User: The target is a SET domain-containing protein from Rotaria.

Target sequence: MPSFKKIVICDLSKKYGVQQRGLVTLESICQGEKIYECNPATCSYYPDDDPRFKFTRKQLLELMKMYPQASSYIENYSVMIDDDLFDVPRYILTQETTDECALFNHSCEPNCDFDGSNNGWALRARCDINVGEELTIHYGNFETEDSLMTGVQCMCGASTCVGQLRFDFWRNHEWQRKFEHVASPFIQKKIRELRTTILDQNNSD

Starting minibinder: MTPEERRRYEELSAKIYDLIQEAKRAGDEQAVIALVLLNEALERLGGRGLDALERLYRRIERDFRRRLREQERRRR

Folding the sequences together gives this model.
């Protein structure tokens, strides 16, 4: 069963000011509870180690040039899994976006974590969540500055909203404290590499 | 789907999978894109059109092998 709570896909275009869907809970959720677990049999994303639907930036730009109708799909739903490697959900020809895991929207103050240390397969509540609230995650858990979404205006509405998404979150120590442990393997690797670079600089005479 | 069609499907799927990895190692963007989209078509058709998809695979592989040989000559 992919969901442990009553959740529904909603049209949230009024909230976001553009055509947008998201996930909303129909029941109260306590902090720490598991909300959703991806089912590999129905997931649009192949496993990270499967070479299918994994593209470099250059390949994605060429694909969008060849098939412009898929550009919005690629830009909105691709996820970084390495420095120059994007995981694209598998329905490029039809642009099908019905999987719940593709519909978690970003918030600068999210109420959920989507656990990236195990390839991002489970959604858990960071806090108590009321009926009718949207379920959100922090996209910094998956993306660096090379994201296809870099420069997009954030419409999450949080008082601490960064405004424009630059995806340099992984470099920030305060962000690391809050999110490193639930960030994707890719982002955790980036943070470890950054720390190694700092240590090498400090140890050089 | 007949047992023969299932065997052909699985064989083609495996060939596409393997050639994607070769094309990625070679840096051949056209081959990667074409093979990934061929994989999507194979899955969506569910065994229909195997003759056409096998022909497309062979064409993509031949073009890839040709480009790879040209690439290697330029490196010498």
């Amino acid at each position: 069963m992919p969901s442990f709570k009553k959740i529904v896909i909603c049209d949230l275009s009024k909230k976001y000011g553009v055509q947008q869907r998201g996930l909303v809970t129909l029941e109260s959720i306590c902090q720490g509870e598991k909300i959703y677990e991806c089912n590999p049999a129905t997931c649009s994303y192949y496993p990270d180690d499967d070479p299918r639907f994994k593209f470099t930036r250059k390949q994605l730009l060429e694909l969008m040039k060849m098939y412009p109708q898929a550009s919005s799909y690629i830009e909105n739903y691709s996820v970084m899994i390495d420095d120059d490697l994007f995981d694209v959900p598998r329905y490029i020809l039809t642009q099908e976006t019905t999987d719940e895991c593709a519909l978690f929207n970003h918030s600068c103050e999210p109420n959920c974590d989507f656990d990236g240390s195990n390839n991002g397969w489970a959604l858990r509540a960071r806090c108590d969540i009321n009926v009718g609230e949207e379920l959100t995650i922090h996209y910094g858990n998956f993306e660096t500055e090379d994201s296809l979404m870099t420069g997009v205006q954030c419409m999450c509405g949080a008082s601490t909203c960064v405004g424009q998404l630059r995806f340099d979150f992984w470099r920030n120590h305060e962000w690391q404290r809050k999110f490193e442990h639930v960030a994707s393997p890719f982002i955790q690797k980036k943070i470890r590499e950054l720390r190694t670079t700092i240590l090498d600089q400090n140890n050089s005479d | 789907m007949t047992p023969e069609e299932r065997r052909r499907y699985e064989e083609l799927s495996a060939k596409i999978y393997d050639l994607i990895q070769e094309a990625k190692r070679a840096g051949d963007e056209q081959a990667v894109i074409a093979l990934v989209l061929l994989n999507e078509a194979l899955e969506r058709l569910g065994g229909r059109g195997l003759d056409a998809l096998e022909r497309l695979y062979r064409r993509i592989e031949r073009d890839f092998r040709r480009r790879l040989r040209e690439q290697e000559r330029r490196r010498r």

Model: Nothing here is measured; all structures and outcomes come from computational prediction.

User: The first step is Val36Met, in the binder's second helix, where valine rests against the target's Phe53 and Phe55. Does this swap make a better binder?

Model: Yes, a far better one by prediction, and it becomes the baseline. Met36 keeps both phenylalanines and also reaches the target's Arg52. Elsewhere, binder Glu29 gains a hydrogen bond to target Gln59, while binder Glu43 loses its salt bridge to Arg52. The longer, flexible side chain probably fills the space beside the aromatic rings more fully.

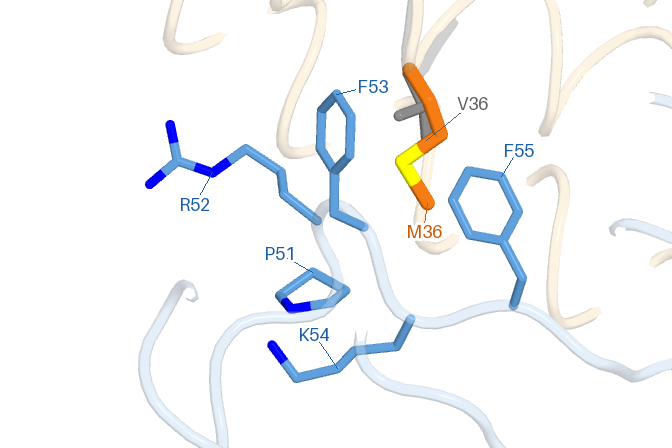
Val36Met, with the old side chain gray, the new one orange and target residues, including Arg52, Phe53 and Phe55, blue. Each close-up shows one of several predicted models, with close polar atoms joined by dashes; the text follows the consensus of the predictions, so the two can differ.

User: Binder Asn39 hydrogen-bonds to target Tyr46. Is Asn39Asp tolerated without loss of affinity?

Model: No, predicted affinity falls, so Asn39 stays. Aspartate keeps the bond, but binder Glu43 switches its own hydrogen bond from the target's Tyr46 to Tyr91. A new negative charge one helical turn away may push that glutamate aside.

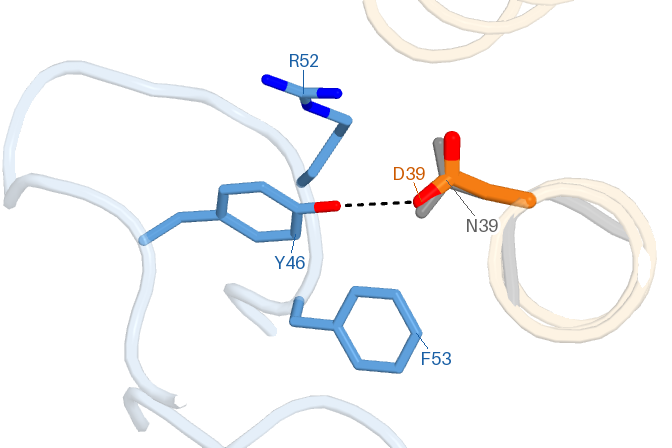
Asn39Asp beside the target's Tyr46, Arg52 and Phe53.

User: In the binder's first helix, Tyr17 lies against the target's Pro51 and Arg52. How would you describe the impact of Tyr17Arg on binding?

Model: Negative, the prediction suggests, and the baseline stands. Arg17 finds no lasting contact and the binder shifts. Its Ile20, Gln21 and Lys24 stop pressing on target Pro51, while its Gln30, Ile33 and Leu37 pick up the target's Met66, Phe55 and Phe53, respectively. In this setting, losing the ring seems to loosen the first helix.

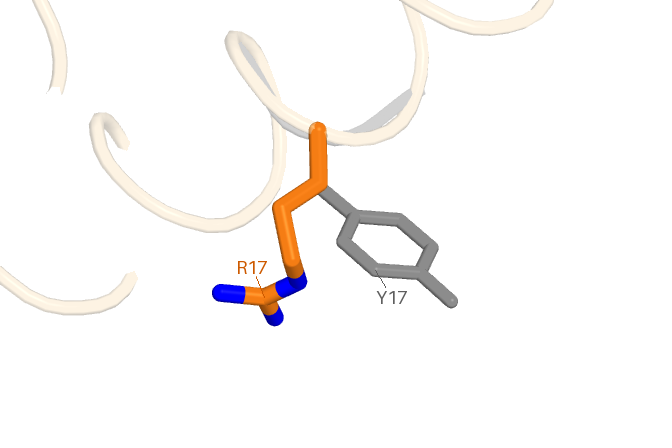
Tyr17Arg, with the old binder laid onto the new pose and no target residue near enough to draw.

User: Binder Glu29, in the second helix, touches the target's Lys58 and Gln59, hydrogen-bonding to the latter. True or false: the Glu29Ser variant and the baseline bind about equally?

Model: True, about equally in the prediction, so the baseline is unchanged. Ser29 meets target Glu62. The binder's Ile20 and Lys24 shift their packing from target Pro51 to Arg52 and Phe55, its Gln30 gains target Met66, and its Val32 leaves Gln59. These gains and losses apparently cancel.

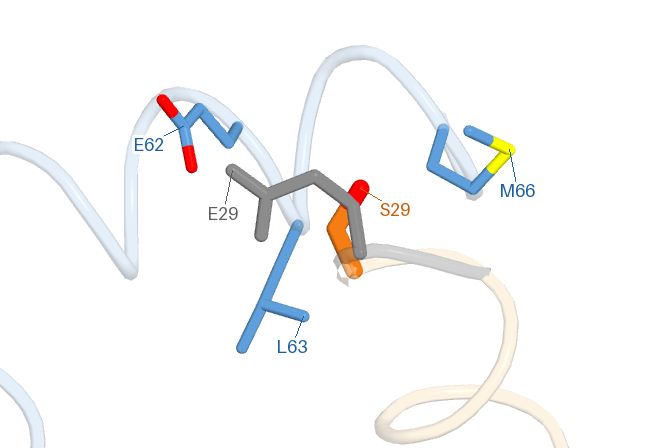
Glu29Ser near the target's Glu62, Leu63 and Met66, with the old binder laid onto the new pose.

User: Further along that helix, binder Glu43 has a hydrogen bond to target Tyr46 and a salt bridge to target Arg90. After Glu43Gly, does the binder attach better than before?

Model: No, it is predicted to attach far less well, and the swap is dropped. The variant cannot be placed reliably on the target. Glycine offers neither polar link and may also destabilize the helix.

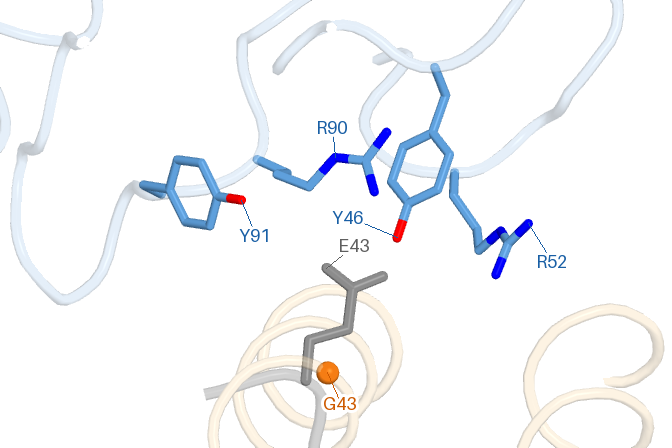
Glu43Gly with the target's Tyr46, Arg52, Arg90 and Tyr91.

User: Next to it, binder Arg44 leans on target Tyr91 and forms a salt bridge with target Glu96. Does Arg44Ala give the target a stronger partner than the baseline?

Model: No, a far weaker one is expected, so Arg44 remains. No dependable binding arrangement emerges. Alanine suits a helix, so the likelier cause is the loss of arginine's reach and charged, hydrogen-bonding tip.

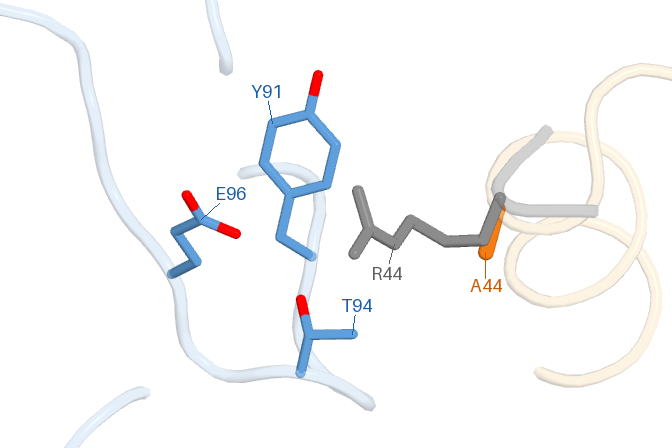
Arg44Ala with the target's Tyr91, Thr94 and Glu96.

User: Binder Glu40, also in the second helix, sits against the target loop at Tyr91, Ile92 and Leu93, and hydrogen-bonds to the backbone of Ile92, Leu93 and Thr94. Does Glu40Tyr improve the binder?

Model: No, it is computed to be far worse and is set aside. Its position on the target is uncertain. A carboxylate can accept hydrogen bonds from several backbone NH groups at once, which a bulky ring with one hydroxyl probably cannot reproduce.

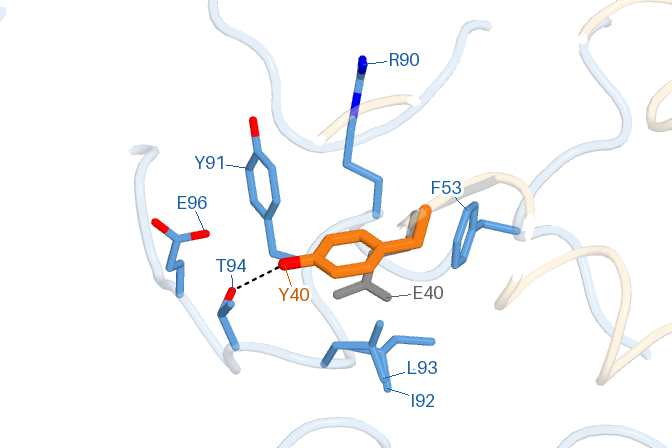
Glu40Tyr beside the target's Tyr91, Ile92, Leu93 and Thr94.

User: Binder Ile33 faces a target helix, touching its Gln59, Glu62, Leu63 and Met66. Can the binder take Ile33Met without losing affinity?

Model: No, modelled affinity drops sharply, and isoleucine is kept. There is no trustworthy complex whose contacts could explain this. Both residues are hydrophobic, so the site may depend on isoleucine's compact, branched shape.

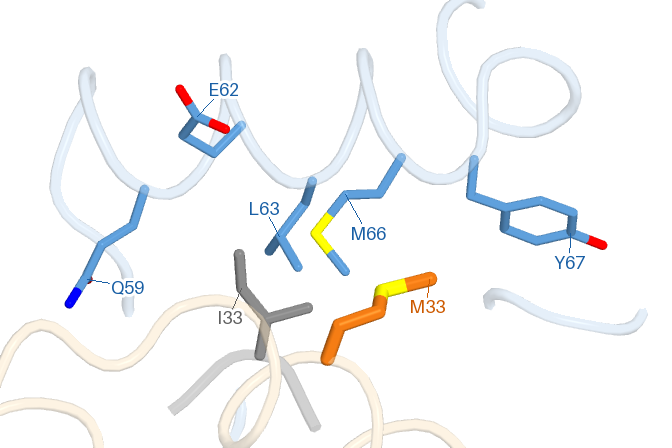
Ile33Met among the target's Gln59, Glu62, Leu63, Met66 and Tyr67.

User: This step combines Lys24Trp, Val32Thr and Glu40Ala. Binder Lys24 touches target Pro51 and bonds to the backbone there and at Lys54. Binder Val32 meets the target's Phe55 and Gln59, and Glu40 holds the loop around target Leu93. What is the impact on binding?

Model: Strongly negative, by prediction, and none is adopted. No clear placement is found. The swaps remove two side chains that bond to the target's backbone and make a hydrophobic contact more polar. Any of these could contribute, and their shares cannot be separated.

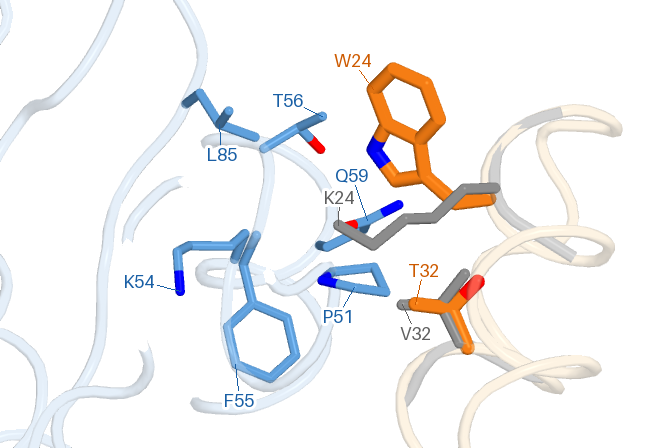
Lys24Trp and Val32Thr near the target's Pro51, Lys54, Phe55 and Gln59, with the variant laid onto the baseline's pose.

User: Now take Tyr17Phe, Glu29Lys and Leu37Lys together. The old binder residues touch the target at Pro51 and Arg52, Lys58 and Gln59, and Ile92 and Leu93, respectively. This variant and the baseline bind about equally: true or false?

Model: False; it is predicted to bind far worse, and the baseline holds. How it would dock is unresolved. Lys37 would bring a charge to a hydrophobic patch, and Lys29 might repel target Lys58, but no single swap can be blamed.

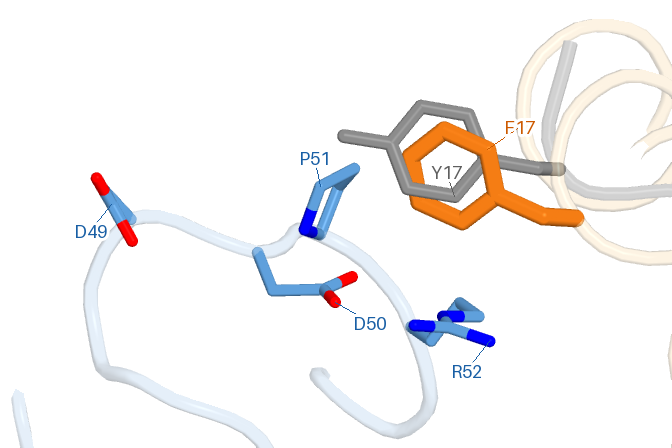
Tyr17Phe with the target's Asp49, Asp50, Pro51 and Arg52.

User: Binder Ile20 and Lys24 both touch target Pro51, with the lysine also bonding to the backbone, and binder Leu37 meets the target's Ile92 and Leu93. After Ile20Gln, Lys24His and Leu37Phe, does the binder attach better?

Model: No, modelled attachment is much poorer, so all three are discarded. The complex is too uncertain to read. Histidine may fall short of the backbone, glutamine is more polar and phenylalanine may crowd the loop, though this step isolates none of them.

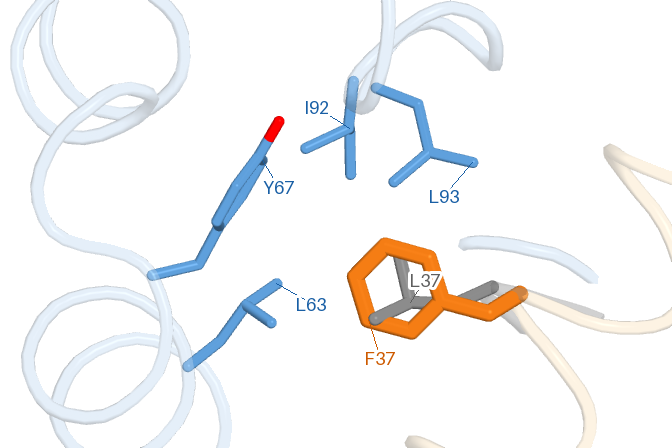
Leu37Phe with the target's Leu63, Tyr67, Ile92 and Leu93.

User: Back to binder Tyr17, which covers the target's Pro51 and Arg52. Does Tyr17Asp make a stronger partner than the baseline?

Model: No, a much weaker one in the prediction, and the swap is rejected. The binder has no well-defined position. Aspartate probably reaches too little of the loop, and the target's nearby Asp49 and Asp50 may repel it.

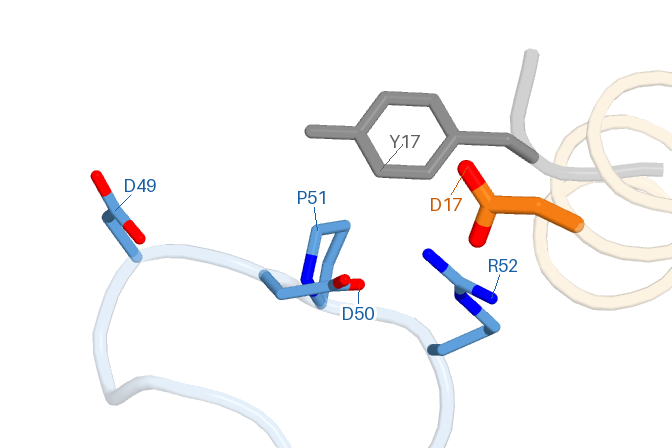
Tyr17Asp with the target's Asp49, Asp50, Pro51 and Arg52.

User: Binder Glu40 bonds to the target's backbone from Ile92 to Thr94. Does Glu40Leu make a better binder?

Model: No, a far worse one is predicted, so Glu40 stays. No reliable complex results. Leucine is close to glutamate in size but cannot make those hydrogen bonds. Taken with the tyrosine result, this suggests the loop needs the carboxylate, despite its own hydrophobic side chains.

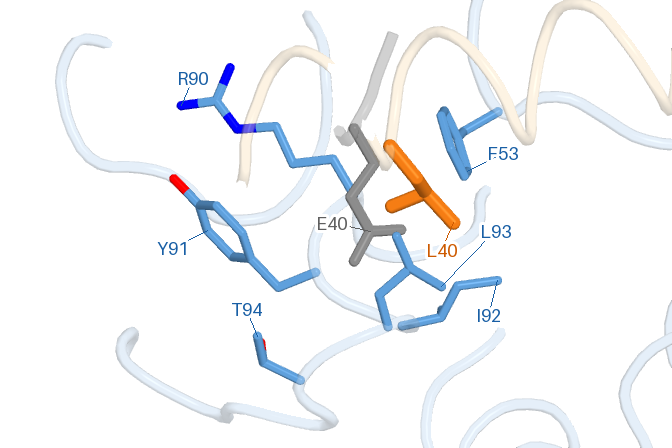
Glu40Leu beside the target's Phe53, Tyr91, Ile92, Leu93 and Thr94.

User: Binder Glu43 links the target's Tyr46 and Arg90. Is Glu43Leu tolerated with affinity intact?

Model: No, much of the computed affinity is lost, and the baseline is retained. The binding geometry is left in doubt. Leucine favors helices yet fails as glycine does, which points to the missing polar links as the shared cause.

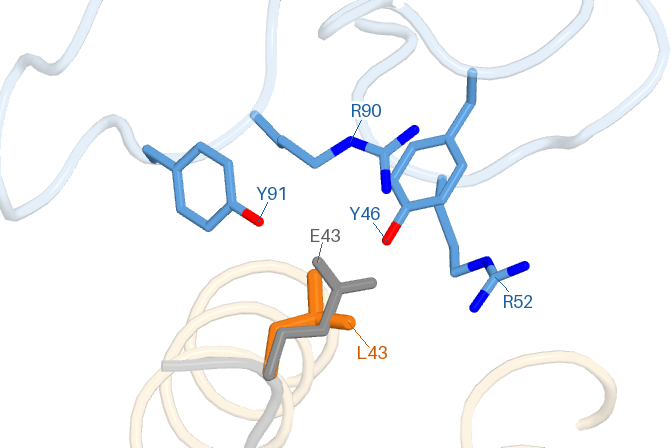
Glu43Leu with the target's Tyr46, Arg52, Arg90 and Tyr91.

User: Binder Arg44 contacts the target's Tyr91 and Glu96. How would you describe the effect of Arg44Tyr?

Model: Very negative, as modelled, so arginine is kept. Tyr44 touches target Thr94 in place of both former partners, and the binder's distant Ile20 and Lys24 no longer rest on target Pro51. A neutral ring seems a poor substitute for a long, flexible, positive side chain beside Glu96.

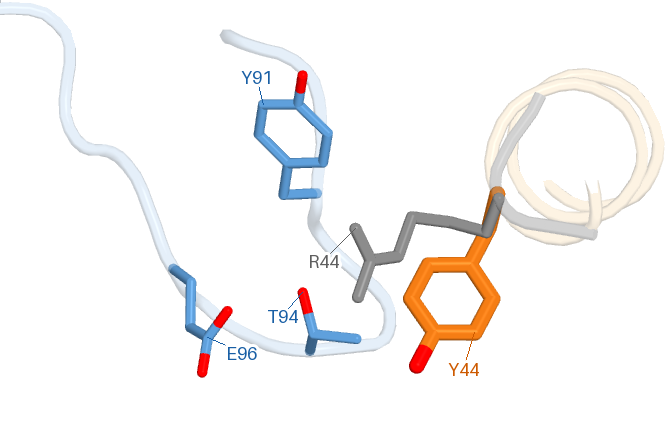
Arg44Tyr with the target's Tyr91, Thr94 and Glu96.

User: Glu43Thr puts a small polar residue where the binder's glutamate meets target Tyr46 and Arg90. True or false: it binds about as well as the baseline?

Model: False; predicted binding is far worse, and Glu43 remains. The variant has no convincing fit to the target. Polarity alone appears insufficient, since threonine lacks both the length and the charge to pair with Arg90.

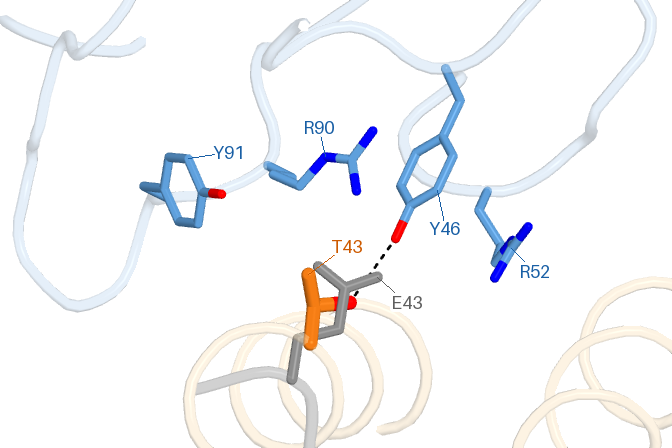
Glu43Thr with the target's Tyr46, Arg52, Arg90 and Tyr91.

User: Binder Met36 nestles against the target's Arg52, Phe53 and Phe55. After Met36Ala, does the binder attach better than before?

Model: No, it is expected to attach less well, so Met36 carries forward. Ala36 still touches both phenylalanines but misses Arg52. As with valine, a shorter side chain probably leaves this space underfilled.

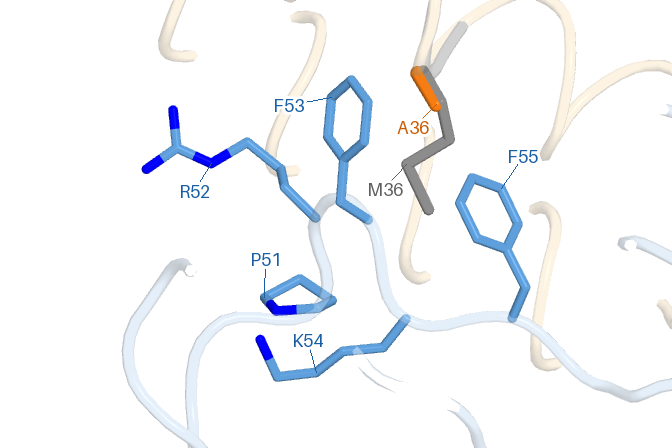
Met36Ala beside the target's Arg52, Phe53 and Phe55.

User: This step joins Tyr17Arg, Gln21Leu and Glu29Ser. Binder Tyr17 touches target Pro51 and Arg52, binder Gln21 touches Pro51, and binder Glu29 meets target Lys58 and Gln59. Does the target get a stronger partner than the baseline?

Model: Yes, a stronger one by prediction, and all three enter the baseline. Leu21 rests on Pro51, Ser29 meets target Glu62, and Arg17 lies against Arg52 despite their like charges. The binder's Ile20 and Lys24 move their packing from Pro51 to the target's Arg52 and Phe55, and its Val32 trades Gln59 for target Leu63.

Alone, Tyr17Arg is unfavorable and Glu29Ser neutral, so Gln21Leu or the combination likely makes the difference. Leucine may suit the nonpolar proline ring and steady the first helix, but it is never tried by itself.

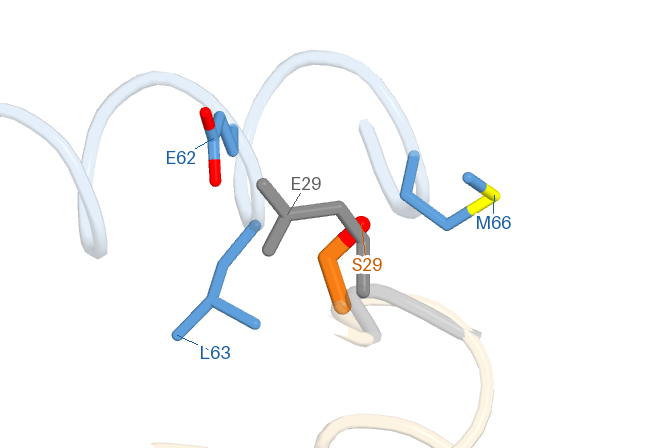
Glu29Ser near the target's Glu62, Leu63 and Met66, with the old binder laid onto the new pose.

User: Which design is best overall?

Model: The one carrying Tyr17Arg, Gln21Leu, Glu29Ser and Val36Met. It is predicted to bind far better than the start, with a confidently modelled interface.

Its sequence: MTPEERRRYEELSAKIRDLILEAKRAGDSQAVIALMLLNEALERLGGRGLDALERLYRRIERDFRRRLREQERRRR

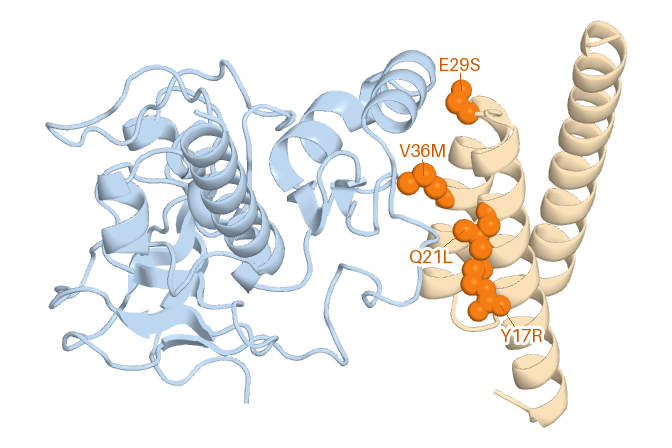
The whole final complex, with the target pale blue, the binder pale orange and side chains that differ from the start as orange spheres.

User: What does this target want from a binder?

Model: The predictions favor a polar cluster on the binder's second helix: Glu40 for the target's backbone from Ile92 to Thr94, Glu43 for its Tyr46 and Arg90, neutral Asn39 for its Tyr46, and Arg44 for its Tyr91 and either Glu96 or Thr94.

Alongside, they favor well-fitted hydrophobic residues: a long Met36 against the target's Phe53 and Phe55, and a branched Ile33 against its Leu63 and Met66. The binder's Val32, Leu37 and backbone-bonding Lys24 also look worth keeping, though they are changed only in combinations. Binder position 29 accepts serine, and Leu21 over target Pro51 is favored in the company of Arg17 and Ser29.

On the binder, the predictions argue against removing the charges at 40, 43 or 44, placing aspartate at 17 or 39, shortening residue 36, using methionine at 33, or introducing Arg17 on its own.